Biochemist: A glutamate near the target's C-terminus meets both CDR1 and CDR3 of our starting nanobody. The target is a bacterial NusB/RsmB/TIM44 domain-containing protein.

Target: MKDFRAISFESIFNSDINFEHTEVVKNKLEDNQLLRCNQLLENTKLNNERIINSIETYSNNWSYARIGKVEKCTLILGISELIMNLTPKKVVISEWVKLTDKHSSQSGAKFVNGILNAVSNEIE

Starting binder: QLQLVESGGGLVQAGGSMRLSCAASRNLKYQPMGWHRQAPGKQRELVAKIFRDNINYADSVKGRFTISRDNTKNTVYLQMNSLKVEDTAVYYCAADLPVLGKSYWGQGTQVTVSS

This is the structural model for those sequences.
């Protein structure tokens, strides 16, 4: 059963990370999960510039264009969820790192983990 | 909020040395920090930047200036050796907090190098 993070990931992955045209997939299985998905995607749109700037900053001179699509998606959404500050930071980081490992690699997961930890340090 | 306070500036003879300090009001271990300078009539320019294991210097200061960080004191240093008259500027400490959408700057410290 998919949770709101998996649904949000699929939404922006399928839109080629185009926030202006990202559409939320309506899913009747879990109304709470759909609500959280919409909240996450809306926050992502509202904070797009800050999210991208933070990825560029914390990737330590690694070009944004060279970051893999899975890692881009999980970073974008993970940073958006950290900004929302509704879920404990350690849980947020763990879930997005796990999703990265599932769809990419252990090295991708370590990369995402490093950036999300740096972002979380800005947020109390 | 986050505050950055520079110290250590002043008047120094050409060929001399000076150390600038930038004290942060909280731990910025995970954030890029650096020194910029602005000479009279010129745009503010990057001097040195430190982030994790990476240190970057402007070409004009390589080999003469050293940036370092002491996370136990929340302080970033700029050691300036073999100073030249063209190093005369107001030096600013900066930290990048891109998630908060802000670059934080100190008020600056004047460095004047006399011949």
């Amino acid at each position: 059963m998919k949770d709101f993070r998996a649904i949000s990931f699929e939404s922006i992955f399928n839109s080629d990370i185009n926030f202006e045209h990202t559409e939320v997939v309506k899913n009747k299985l879990e109304d709470n999960q759909l609500l959280r998905c919409n909240q996450l995607l809306e926050n992502t749109k509202l904070n797009n510039e800050r999210i991208i700037n933070s990825i560029e900053t914390y990737s330590n001179n690694w070009s944004y264009a060279r970051i893999g699509k899975v890692e881009k998606c999980t970073l974008i959404l993970g940073i958006s969820e950290l900004i929302m500050n509704l879920t404990p930071k350690k849980v947020v980081i763990s879930e997005w790192v796990k999703l990265t490992d599932k769809h990419s690699s252990q090295s991708g997961a370590k990369f995402v983990n490093g950036i999300l930890n740096a972002v979380s340090n800005e947020i109390e | 909020q986050l505050q950055l306070v520079e110290s250590g500036g002043g008047l120094v003879q050409a060929g001399g040395s000076m150390r600038l300090s930038c004290a942060a009001s909280r731990n910025l271990k995970y954030q890029p920090m650096g020194w910029h300078r602005q000479a009279p009539g010129k745009q503010r320019e990057l001097v040195a930047k430190i982030f994790r294991d990476n240190i970057n210097y402007a070409d004009s200061v390589k080999g003469r200036f050293t940036i370092s960080r002491d996370n136990t004191k929340n302080t970033v240093y700029l050691q300036m050796n073999s100073l030249k008259v063209e190093d005369t500027a107001v030096y600013y400490c900066a930290a990048d907090l891109p998630v908060l959408g802000k670059s934080y700057w100190g008020q600056g410290t004047q460095v004047t190098v006399s011949s």

Structural biologist: These structures and outcomes are all computed, with nothing measured.

Biochemist: We begin with Q to L at position 31 and V to L at position 99. Binder Q31, in CDR1, hydrogen-bonds to target Y58, A118 and N121; V99, in CDR3, nestles against target I83, V119, E122 and I123. Do these mutations reduce affinity?

Structural biologist: No, predicted affinity seems steady, so the starting design remains the current lead. L31 only grazes the target, while L99 reaches target S54 and I79. A loss and a gain may cancel.

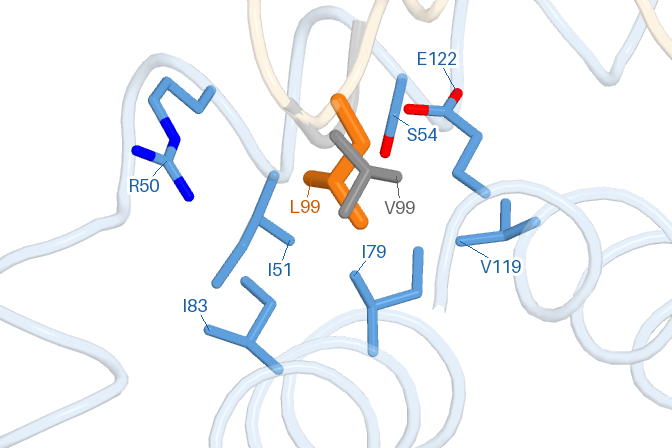
V to L at position 99 near target I79, I83 and V119, with the old side chain gray, the new orange and the target blue. Dashes in these pictures mark polar contacts in a single prediction; the text follows the consensus of the predictions, so the two can differ.

Biochemist: Next is L to F at position 100, whose backbone hydrogen-bonds to target E122. Is that better, worse or the same?

Structural biologist: Worse, in the prediction. No reliable binding arrangement emerges, so contacts cannot explain it; perhaps the rigid ring fits poorly.

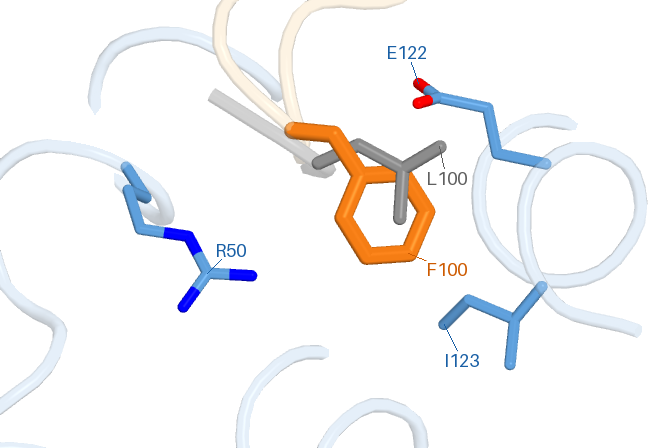
L to F at position 100, near target R50, E122 and I123.

Biochemist: Take V to L at position 99 again, with G to Y at position 101, where glycine only brushes target R50. Tell me whether that affects binding.

Structural biologist: It seems to: predicted binding improves, and this becomes the current lead. L99 adds packing against target R50 and S54 while keeping I83, V119 and I123, and Y101 lies against target R50 and N53. Leucine may fill the hydrophobic pocket better, but neither mutation is isolated.

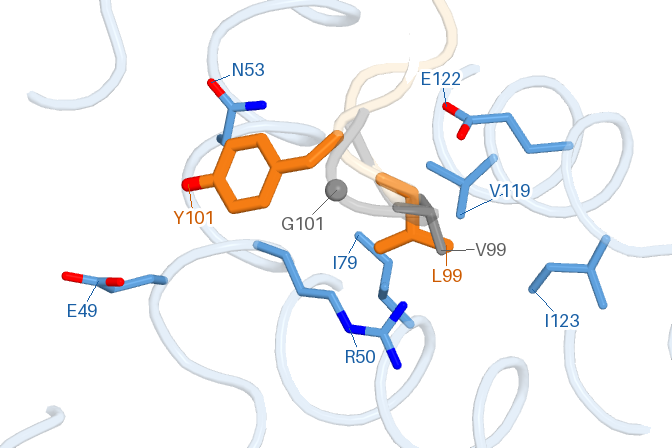
V to L at position 99 and G to Y at position 101, near target R50, N53 and V119.

Biochemist: Binder R26 forms a salt bridge with target E124. If we swap R to F at position 26 and Y to F at position 101, does the binder hold on differently?

Structural biologist: Not really; the modelled hold is about the same, and neither is kept. F26 rests on target N121, and F101 on target E49, R50 and N53. The salt bridge and hydroxyl look replaceable.

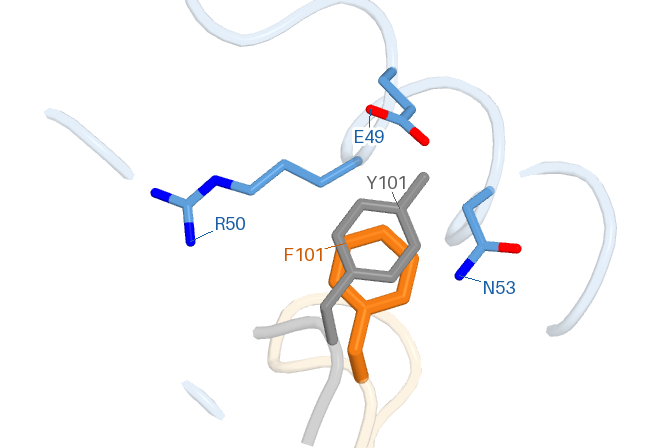
Y to F at position 101, near target E49, R50 and N53.

Biochemist: Binder Y30 leans on target A118 and N121. Is Y to T at position 30, with L to S at position 99 in the pocket, an improvement or a regression?

Structural biologist: A large predicted regression, with no dependable placement of the binder. Both mutations put small polar groups where larger side chains packed, so either could be responsible.

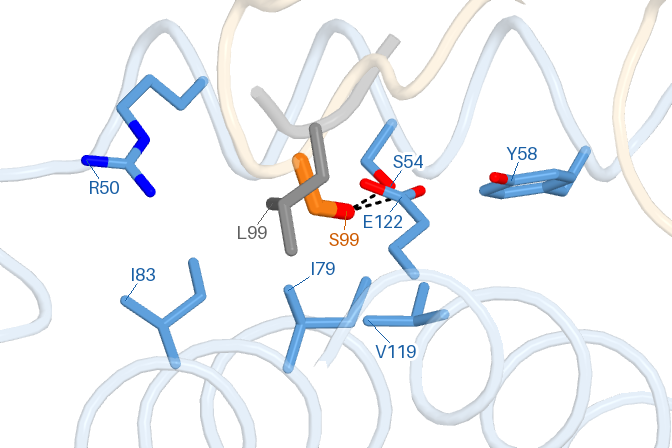
L to S at position 99, near target I79, I83 and V119.

Biochemist: What's the binding outcome of L to F at position 97, which sits against target E122?

Structural biologist: A predicted reduction. F97 still meets E122, but binder R26 loses its salt bridge and Y30 leaves target N121. The bulkier ring may nudge CDR1 aside.

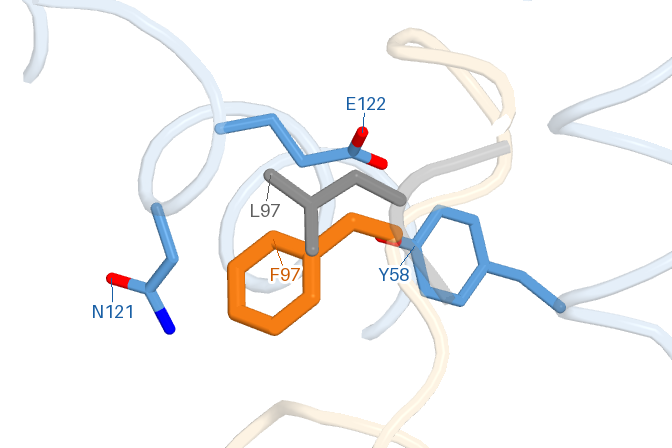
L to F at position 97, near target Y58, N121 and E122.

Biochemist: This step combines L to I at position 97, beside target E122, and L to M at position 99, in the pocket. Does it reduce affinity?

Structural biologist: Yes, predicted affinity seems to fall sharply, and the complex becomes uncertain. Both replacements are hydrophobic, so shape probably matters at one or both positions.

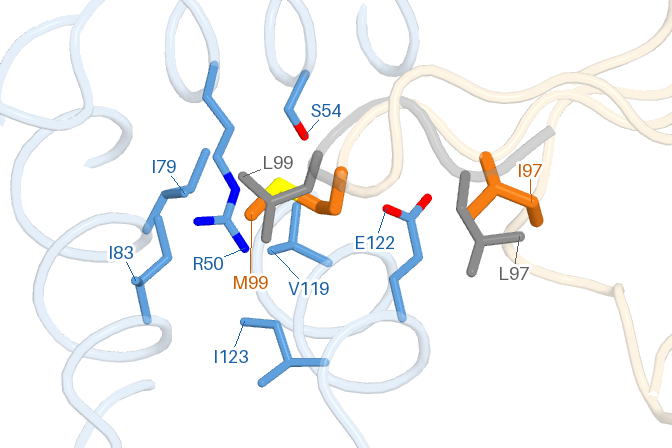
L to I at position 97 and L to M at position 99, near target I83, V119 and E122.

Biochemist: Binder Q31 now hydrogen-bonds to target Y58 and the A118 backbone, and Y101 touches target R50 and N53. Is Q to M at position 31 with Y to R at position 101 better, worse or the same?

Structural biologist: Worse, as computed. R101 gains a salt bridge to target E49, but M31 makes no lasting contact. Losing glutamine's hydrogen bonds may outweigh the new charge pair.

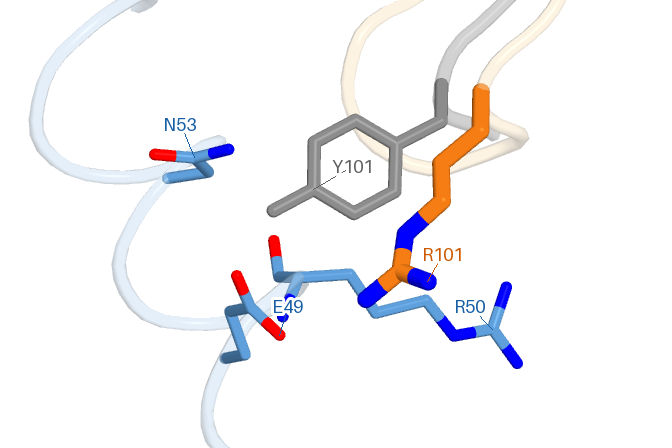
Y to R at position 101, near target E49, R50 and N53.

Biochemist: Binder P98 tucks against target S54, T57, Y58 and E122. Tell me whether P to F at position 98 affects binding.

Structural biologist: It seems to: predicted binding weakens greatly, leaving no trustworthy arrangement. Proline probably braces CDR3 and fits where a phenyl ring cannot.

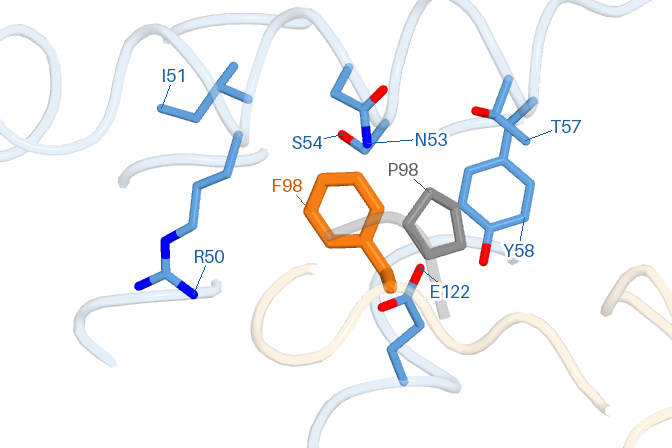
P to F at position 98, laid onto the earlier design's pose, near target S54, T57 and Y58.

Biochemist: If we swap Y to M at position 30, over target A118 and N121, does the hold change?

Structural biologist: Yes, it is predicted to loosen. M30 touches target N117 and A118 but leaves N121. A flat ring may cover this helix better than a flexible chain.

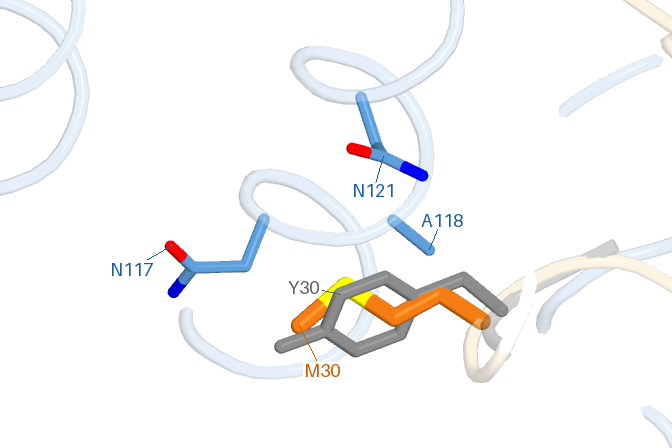
Y to M at position 30, near target N117, A118 and N121.

Biochemist: Is Q to M at position 31 alone, replacing the partner of target Y58 and A118, an improvement or a regression?

Structural biologist: A large computed regression. M31 has no stable partner, and binder R26 and Y30 lose contacts too. Glutamine may help position CDR1, though the earlier pair with leucine here came out level, so its hydrogen bonds may not be the whole explanation.

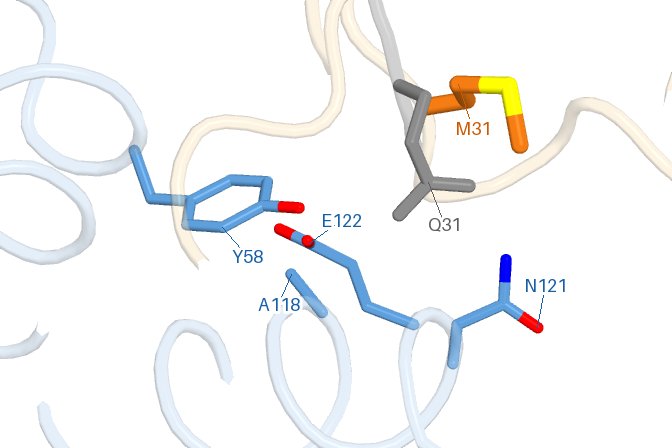
Q to M at position 31, near target Y58, A118, N121 and E122.

Biochemist: Binder R52, in CDR2, hydrogen-bonds to the backbone of target Y58, while Y101 covers target R50 and N53. What's the outcome of R to G at position 52 with Y to A at position 101?

Structural biologist: A predicted improvement, and both join the current lead. Neither new residue keeps a steady contact, but binder L99 reaches target I79 and its backbone bonds to target R50. Trimming may let CDR3 seat better, though neither mutation can take sole credit.

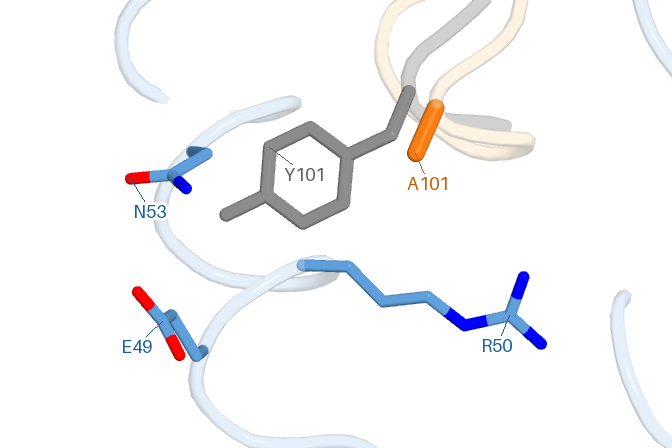
Y to A at position 101, near target E49, R50 and N53.

Biochemist: Does L to T at position 28, which just skims target N121, reduce affinity?

Structural biologist: Yes, modelled affinity seems to decrease. T28 skims N121 too, so its own contacts don't explain this. Binder R26 and Q31 lose some contact, suggesting a change in loop shape.

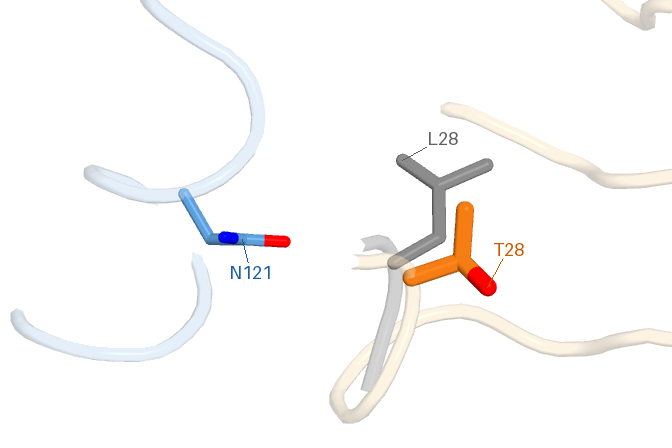
L to T at position 28, near target N121.

Biochemist: Now pair Q to M at position 31, still bonded to target Y58, with N to G at position 54, which brushes target N60. Better, worse or the same?

Structural biologist: Far worse in the prediction, with no convincing complex. That fits methionine's earlier showing, but glycine's share is unknown.

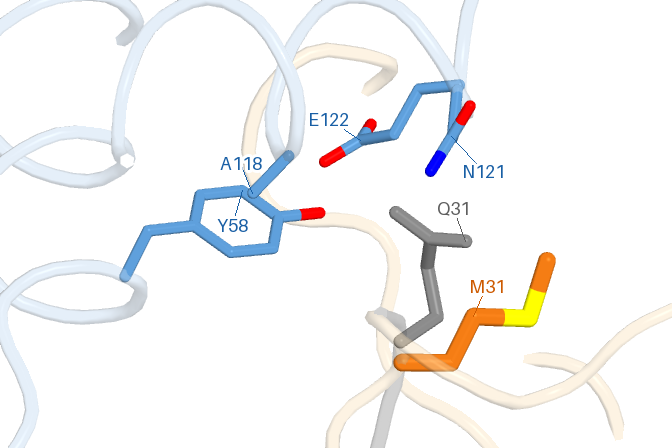
Q to M at position 31, beside target Y58, A118 and E122.

Biochemist: Tell me whether Y to F at position 30, against target A118 and N121, affects binding.

Structural biologist: It doesn't appear to in the prediction, so tyrosine stays. F30 keeps both contacts, suggesting that the ring matters more than the hydroxyl.

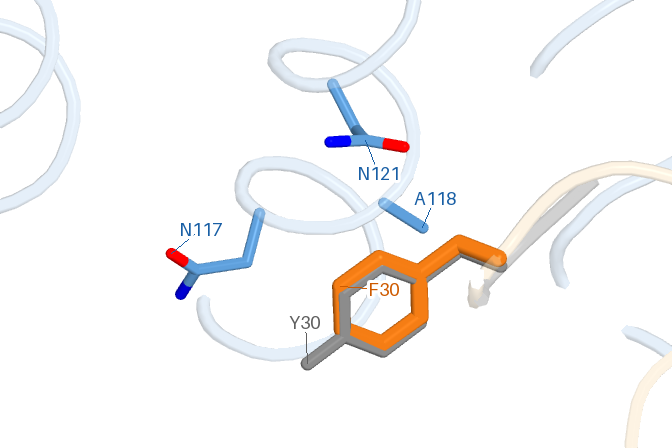
Y to F at position 30, near target N117, A118 and N121.

Biochemist: Binder L97 and L100 both meet target E122. With L to Y at position 97 and L to D at position 100, does the binder hold on differently?

Structural biologist: Yes, it is expected to lose much of its hold, and its placement is unresolved. Aspartate may repel E122, and tyrosine may crowd the site.

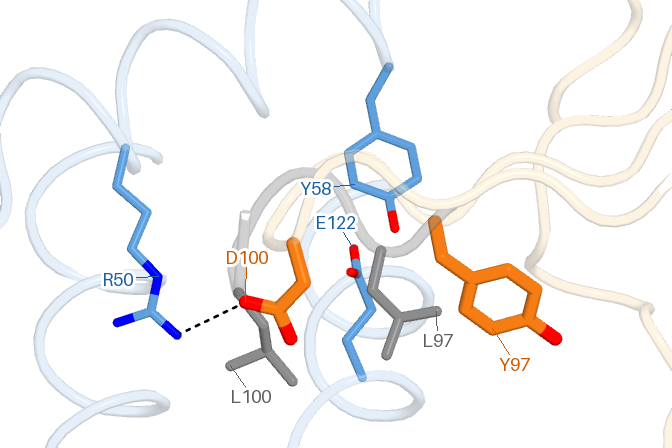
L to Y at position 97 and L to D at position 100, near target R50, Y58 and E122.

Biochemist: Binder P32, in CDR1, has no consistent target contact. Is P to L at position 32 an improvement or a regression?

Structural biologist: A large predicted improvement, making this the current lead. L32 presses against target Y58 and the binder shifts: its Y30 gains target G114 and N117, and its F51 gains G114, while its R26 loses hydrogen bonds to the target backbone. Leucine's reach, or a backbone freed from proline, may allow closer packing.

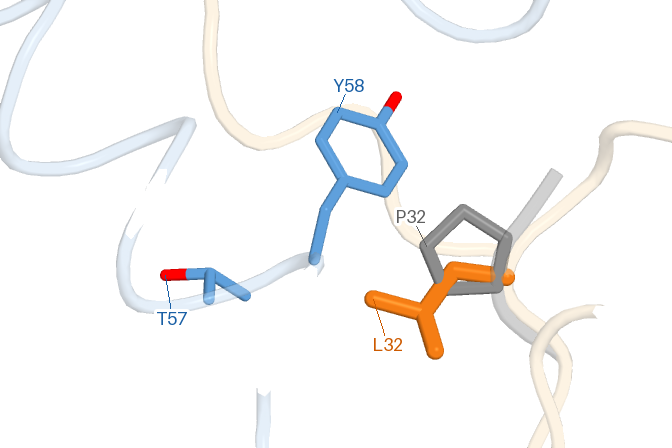
P to L at position 32, with the old binder laid onto the new pose, near target T57 and Y58.

Biochemist: What's the outcome of Y to L at position 30, now on target G114, N117 and A118, with L to K at position 99, beside target I83 and I123?

Structural biologist: A large predicted reduction, without a credible bound structure. Burying lysine's charge is probably costly, and losing the ring may add to that.

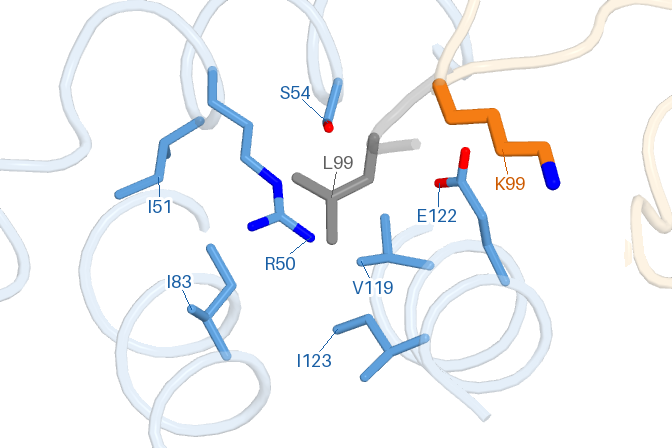
L to K at position 99, near target R50, I83 and I123.

Biochemist: Which design is best overall?

Structural biologist: It carries L32, G52, L99 and A101, and is predicted to bind far better than the start, with a confidently modelled interface: QLQLVESGGGLVQAGGSMRLSCAASRNLKYQLMGWHRQAPGKQRELVAKIFGDNINYADSVKGRFTISRDNTKNTVYLQMNSLKVEDTAVYYCAADLPLLAKSYWGQGTQVTVSS

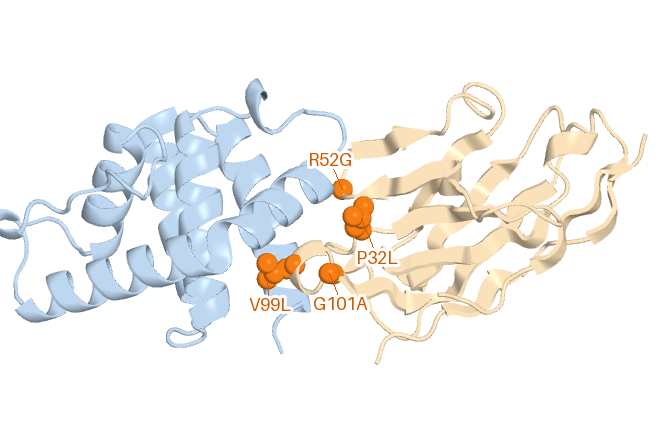
The final complex, with the target pale blue, the binder pale orange and side chains that differ from the start as orange spheres.

Biochemist: So what does this target want from a binder?

Structural biologist: The predictions favor a closely fitted, hydrophobic CDR3: leucine at 99 against target I83 and I123, proline at 98 against target S54, T57 and Y58, and leucines at 97 and 100 around target E122, which hydrogen-bonds to the loop's backbone. They also favor leucine at 32 on target Y58, and an aromatic ring at 30 over target G114 and A118, a surface shared with the unmutated binder F51. Small residues at 52 and 101 do well together.

They disfavor aromatic rings at 97, 98 and 100, methionine at 30 or 31, and threonine at 28. Polar or charged residues at 99 and an acid at 100 also look unfavorable, though that evidence comes only from paired mutations.